# Designing a nanobody against a four-helix bundle protein

The target is a four-helix bundle protein from Chitinophagaceae.

Target sequence: MVQQIRRAALSVKLNLAEGASRKSSIERSRYLEIARGSVIEIDAALETAVDLHYLNAGELNNTGILLNRCFAMLSKMIDSK

Starting nanobody, numbered sequentially along its chain: QVQLVETGGGLVQTGGSLRLSCKASGRTFSDYSMGWFRQAPGKERDFVAKISWDGSRTTYADSVKGRFTISRDNASNMVYLLMNNLKPEDTAVYYCAAGTPLFTGLYTPSGYEYWGQGTQVTVSS

Predicted starting complex, target first:
């Protein structure tokens, strides 16, 4: 579980950086969509940790806000290209 | 823009059942995790239940677990809250809310962008 979250977070960072270096809007959007998919992966892993009682539900409210902000920013960047 | 309208509230006796409905219109409903909140007079809005965009994940407040069931029908843009074995402490205005595709958190009102106007549920003793 921790390795899955670390891998997904790295994927967000790497694909965001790769997309930022692209001049083509199609290529940029592809990397941004991969980054957004990694945010969804983190989302699923964290709520699974709550379901398995590794975390309390209330401990994730702030994390959820940050993940939703990342998702919204990536979605806006994808749609604006 | 998402518009949400709750229906199905009313007066019911202790031990009774109600099913609340929330009709969503506007942007694609299937992109959102959805929640139900309730607010008793003089209280803050309290989390009741949430459901993921595809309906595969559900979470309930401890006070309603085993009695309430959240469900959704993405074909009709509906979210439901089936409330069984109702108690006087369930009396509140119930609000439907739309969040994001993500499911993490969403236990407080700040995680939801769109809200319905609410439907009153009153449970008499």
């Amino acid at each position: 579980m921790v390795q899955q979250i670390r891998r997904a977070a790295l994927s967000v960072k790497l694909n965001l950086a790769e997309g930022a270096s692209r001049k083509s809007s199609i290529e940029r959007s592809r990397y941004l969509e991969i980054a957004r998919g990694s945010v969804i992966e983190i989302d699923a892993a964290l709520e699974t940790a709550v379901d398995l009682h590794y975390l309390n539900a209330g401990e994730l409210n702030n994390t959820g806000i940050l993940l939703n902000r990342c998702f919204a920013m990536l979605s806006k960047m994808i749609d604006s290209k | 823009q998402v518009q949400l309208v709750e229906t199905g509230g009313g007066l019911v006796q202790t031990g009774g059942s109600l099913r609340l409905s929330c009709k969503a219109s506007g942007r694609t409903f299937s992109d959102y995790s959805m929640g139900w909140f309730r607010q008793a007079p003089g209280k803050e809005r309290d989390f009741v239940a949430k459901i993921s965009w595809d309906g595969s994940r559900t979470t309930y407040a401890d006070s309603v677990k085993g009695r309430f069931t959240i469900s959704r029908d993405n074909a009709s843009n509906m979210v439901y809250l089936l409330m069984n074995n109702l108690k006087p402490e369930d009396t509140a205005v119930y609000y439907c809310a739309a969040g994001t595709p993500l499911f993490t958190g969403l236990y407080t009102p700040s995680g939801y962008e769109y809200w319905g106007q609410g439907t009153q549920v009153t449970v008499s003793s």

Every structure and binding outcome here is a computed prediction, with no measurement behind it.

## Trial 1: L102→K

How is L102→K expected to bind relative to the reference, the best design so far (here, the starting nanobody)? Binding is likely impaired. In the binder's CDR3 loop, L102 rests against target D43, L67, N68 and F71. The lysine variant has no reliable pose, perhaps because a charge suits this partly hydrophobic patch poorly.

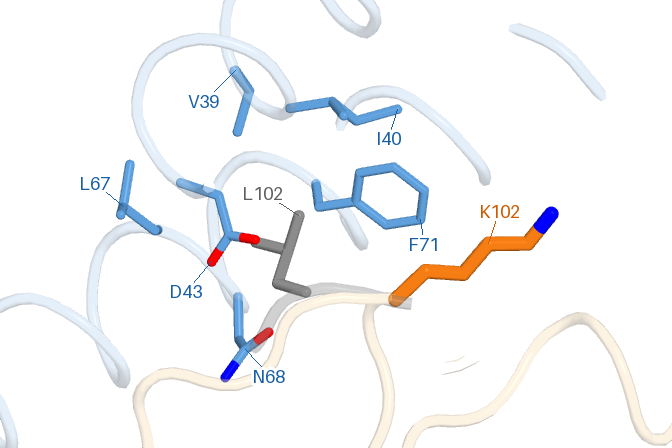
L102→K laid onto the earlier pose, with the old side chain gray, the new one orange, and target D43, L67, N68 and F71 among the residues in blue. Here and below, any dashes link polar atoms that lie close in one sampled model; the discussion ignores those that don't recur across predictions.

## Trial 2: T100→P

If T100→P is introduced, is binding predicted to drop? No, it's predicted to rise. Proline gives up threonine's hydrogen bond to target N68 but still lies against it, and may stiffen CDR3 in a useful shape. Binder R57 also moves its salt bridge from target D51 to D43. This variant becomes the reference.

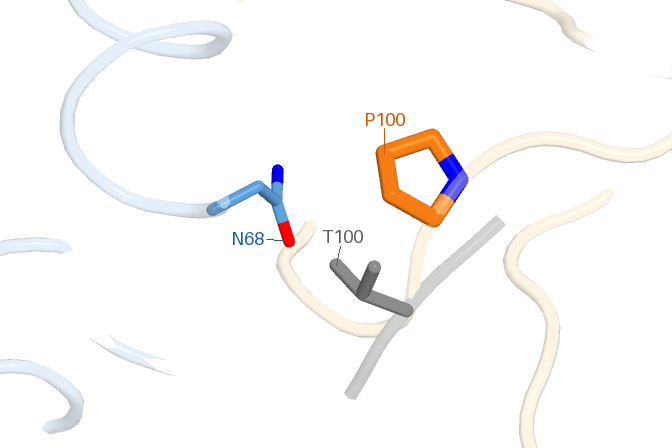
T100→P beside target N68.

## Trial 3: T104→R

How does predicted affinity change with T104→R? It falls sharply. T104 in CDR3 hydrogen-bonds to target D43 and nestles among L46, L60, G64 and L67. Arginine is probably too large for that space, and the variant cannot be placed with confidence.

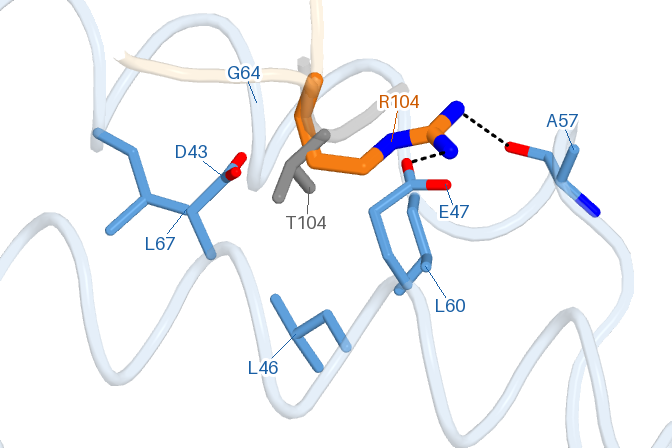
T104→R among target D43, L46, L60, G64 and L67.

## Trial 4: P100→A/G105→A

Would P100→A/G105→A be preferred over the reference? No, the reference is predicted to bind far better. There, binder P100 meets target N68, while G105 lies near target E47. No dependable pose emerges with the alanines, and either mutation could be responsible.

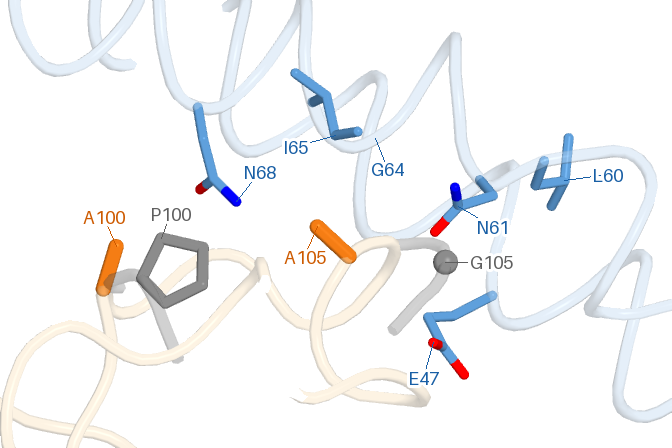
P100→A/G105→A near target E47, N61, G64 and N68.

## Trial 5: F103→K

What is the expected outcome of F103→K? Binding is likely much weaker than the reference's. F103 in CDR3 leans on target E47 and hydrogen-bonds to D43 through its own backbone. Lysine might seem a natural partner for these acids, yet it yields no convincing pose, so contacts cannot explain the loss.

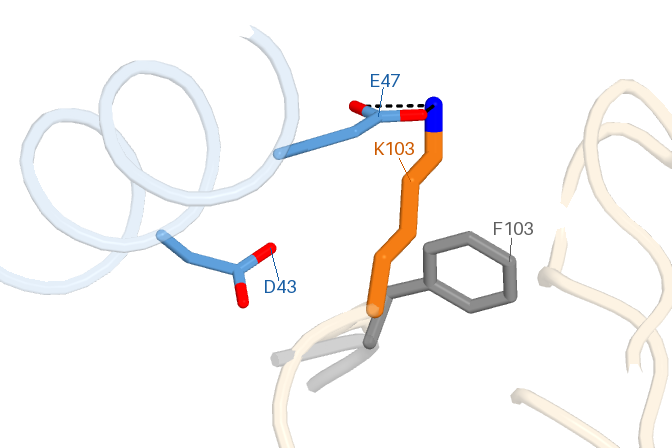
F103→K beside target D43 and E47.

## Trial 6: P101→Q/G105→F

With P101→Q/G105→F, is binding predicted to drop? Yes, steeply, and the binder's placement becomes uncertain. Replacing P101 removes a ring that sits against target F71, while phenylalanine at binder position 105 may crowd the neighboring helix. The two effects cannot be separated here.

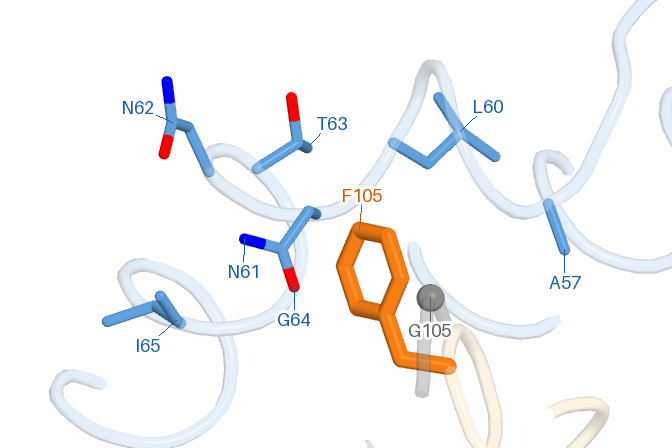
G105→F near target L60, N61, G64 and I65.

## Trial 7: L102→H

What does L102→H do to predicted affinity? It lowers it greatly. The reference's leucine fits against target D43, L67, N68 and F71, with a backbone hydrogen bond to N68. Histidine, like lysine, leaves no trustworthy pose, which suggests that this site favors a nonpolar side chain.

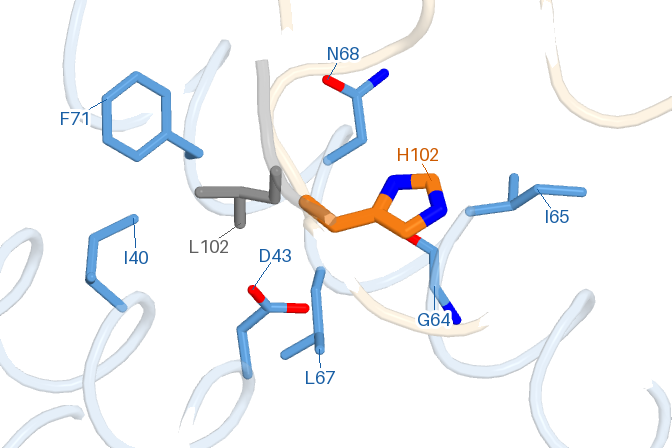
L102→H among target D43, L67, N68 and F71.

## Trial 8: R57→L/T104→N

Would R57→L/T104→N engage the target better than the reference? No, its computed binding is far worse, with no settled pose. Leucine cannot keep the salt bridge from CDR2 to target D43, and asparagine may fit threonine's snug site poorly. Either change, or both, could matter.

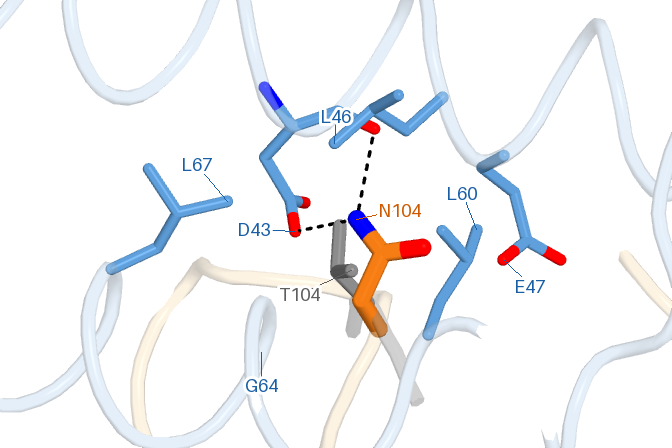
T104→N among target D43, L46, L60, G64 and L67.

## Trial 9: S52→R/F103→Q

How is S52→R/F103→Q expected to fare? Binding is likely improved, and both mutations enter the reference. In CDR2, S52 has no lasting target contact, and R52 only grazes target I40. Binder Q103 keeps phenylalanine's contacts with target D43 and E47, and its neutral amide may suit that acidic surface.

Elsewhere, binder R57 switches back from target D43 to D51, binder Y107 gains contact with target V50, and binder T104 loses its hydrogen bond to the backbone of target D43. This trial alone credits neither mutation.

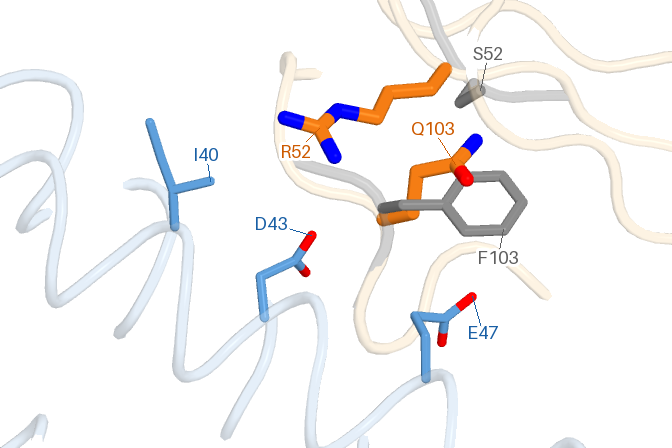
S52→R/F103→Q with target I40, D43 and E47.

## Trial 10: T59→P

Is T59→P predicted to weaken binding? No, it's predicted to stay about level. T59 in CDR2 merely brushes target E47 and D51, and proline brushes only E47, so little seems to depend on this side chain. The reference keeps threonine.

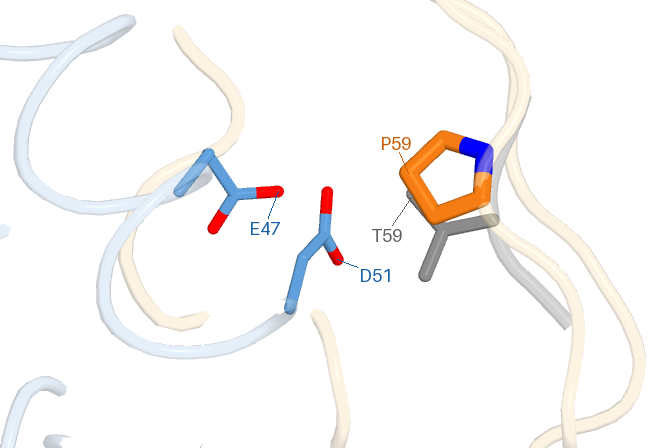
T59→P near target E47 and D51.

## Trial 11: P101→G

Where does predicted affinity go with P101→G? It falls. Proline's contact with target F71 disappears, and glycine scarcely reaches target N68. Lost hydrophobic contact and a looser loop are both plausible causes.

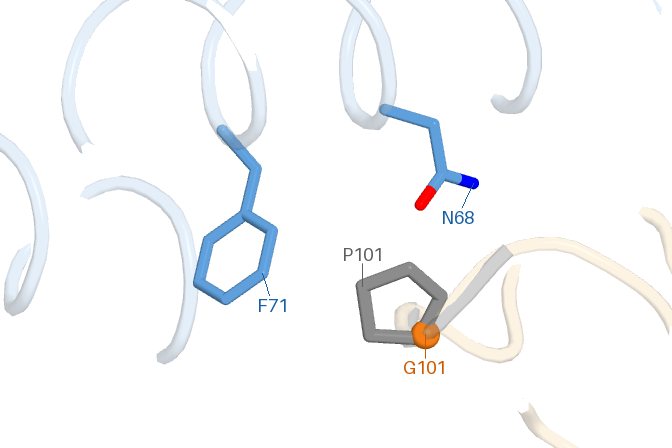
P101→G beside target N68 and F71.

## Trial 12: R57→M/P100→I

Would R57→M/P100→I be favored over the reference? No, the reference is modelled to bind much better. Methionine touches target A44 and E47 but cannot reproduce arginine's salt bridge to D51. Isoleucine still meets target N68, though without proline's backbone restraint, and binder T104 slips away from target L46 and T63. The loss cannot be assigned to one mutation.

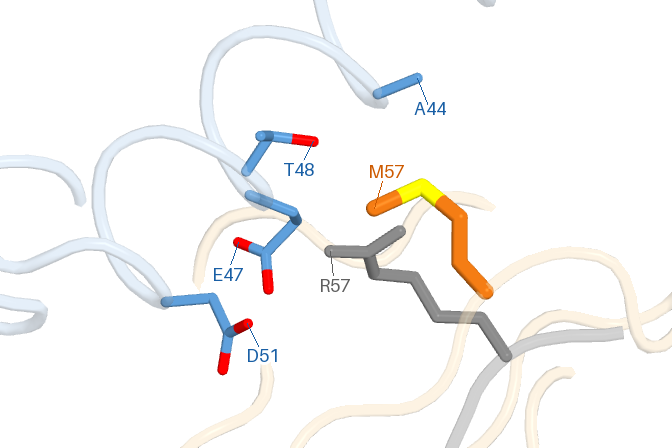
R57→M near target A44, E47, T48 and D51.

## Trial 13: Q103→F

What outcome is expected from Q103→F? Binding is likely impaired relative to the reference. This reversal leaves binder R52 in place, so it isolates a benefit of glutamine in this background. Both residues make the same contacts with target D43 and E47, leaving the cause unclear, although binder T104 loses touch with target L46.

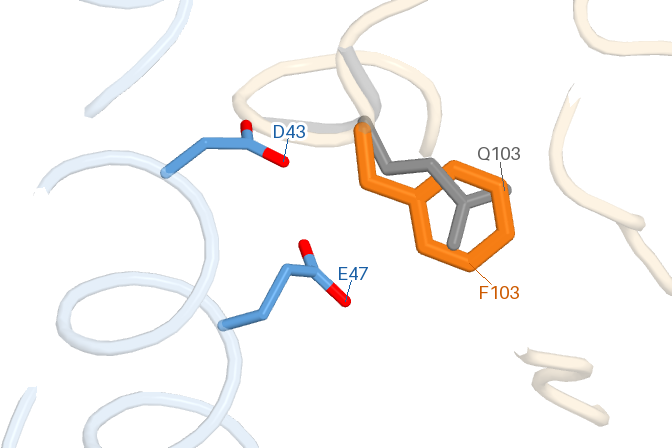
Q103→F beside target D43 and E47.

## Trial 14: Y107→L

If Y107→L is made, is binding predicted to drop? Yes, it is. This CDR3 tyrosine hydrogen-bonds to target E47 and lies across E47, V50 and A57. Leucine retains only the A57 contact, presumably because it lacks the ring's reach and the hydroxyl.

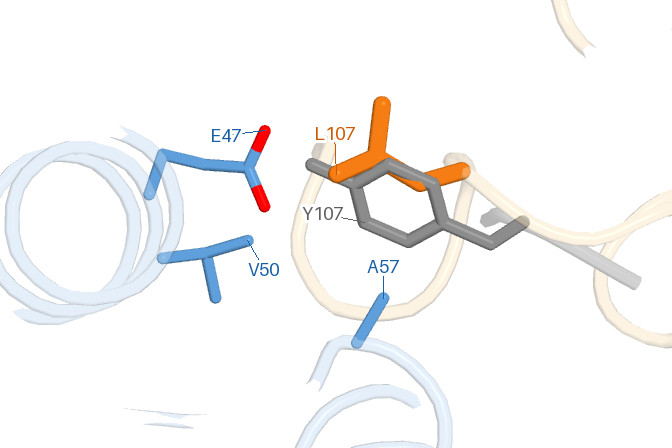
Y107→L with target E47, V50 and A57.

## Trial 15: G105→S

How does predicted affinity respond to G105→S? It rises, and the variant becomes the reference. Glycine only skims target E47, L60 and N61, whereas serine settles against G64 and I65 and hydrogen-bonds to N68. A small polar side chain seems to suit this stretch of helix.

Binder R57 adds a salt bridge to target E47, and binder Y107 trades a hydrogen bond to target E47 for one to D51. Binder T104 regains its bond to the backbone of target D43 but loses contact with T63 and L67.

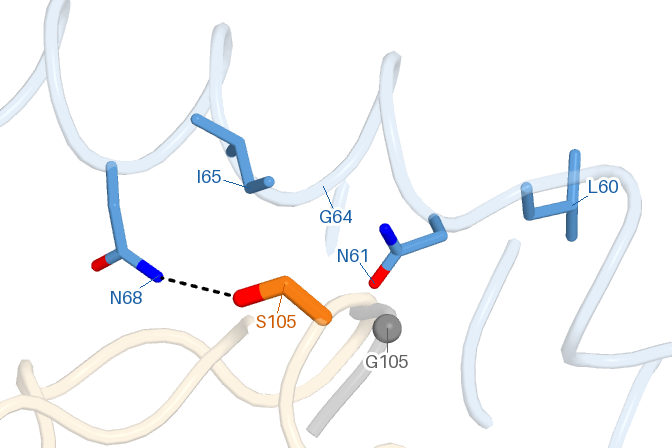
G105→S near target G64, I65 and N68.

## Trial 16: S105→M

Would S105→M be preferred for engaging the target? No, the reference is predicted to bind far better. Methionine still lies against target G64 and I65 but loses the hydrogen bond to N68. Binder T108 and S110 also lose theirs to target N61, possibly because the added bulk displaces the loop. New contacts from binder T59 and Y107 to target E47 do not compensate.

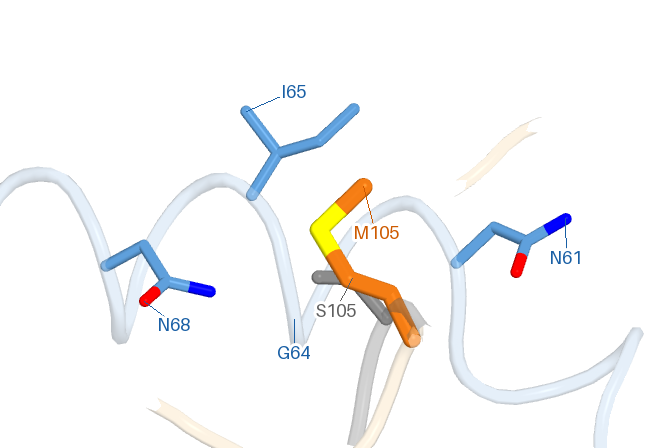
S105→M near target N61, G64, I65 and N68.

## The resulting design

The best design is that of trial 15, carrying S52→R/T100→P/F103→Q/G105→S. It is predicted to bind far better than the starting nanobody, with moderate confidence in the modelled interface.

Final sequence: QVQLVETGGGLVQTGGSLRLSCKASGRTFSDYSMGWFRQAPGKERDFVAKIRWDGSRTTYADSVKGRFTISRDNASNMVYLLMNNLKPEDTAVYYCAAGPPLQTSLYTPSGYEYWGQGTQVTVSS

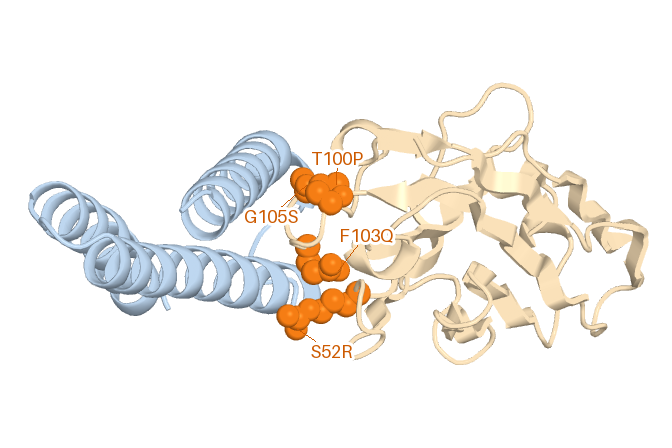
The whole final complex, with the target pale blue, the binder pale orange and the side chains that differ from the start as orange spheres.

## What this target wants from a binder

The predictions favor an interface carried mainly by CDR3. Proline at binder position 100 meets target N68, while nonpolar P101 and L102 cover the patch around target F71. At 103, neutral, polar glutamine is preferred beside target D43 and E47. Small hydroxyl-bearing residues suit the next positions: threonine at 104 bonds to target D43, and serine at 105 to target N68. Binder Y107 supplies an aromatic ring and a hydroxyl near target V50 and D51.

Around this core, binder K50 and R57 provide positive charge for target E47, with R57 also reaching D51, and binder T108 and S110 hydrogen-bond to target N61. The separate value of binder R52 remains unknown.

The predictions argue against lysine or histidine at binder position 102, lysine at 103, bulky residues at 104 or 105, glycine at 101 and leucine at 107. Replacing R57 with a nonpolar residue also looks risky, though it is tried only alongside other mutations. Acidic as this site is, every positive charge tried in CDR3 lowers predicted binding.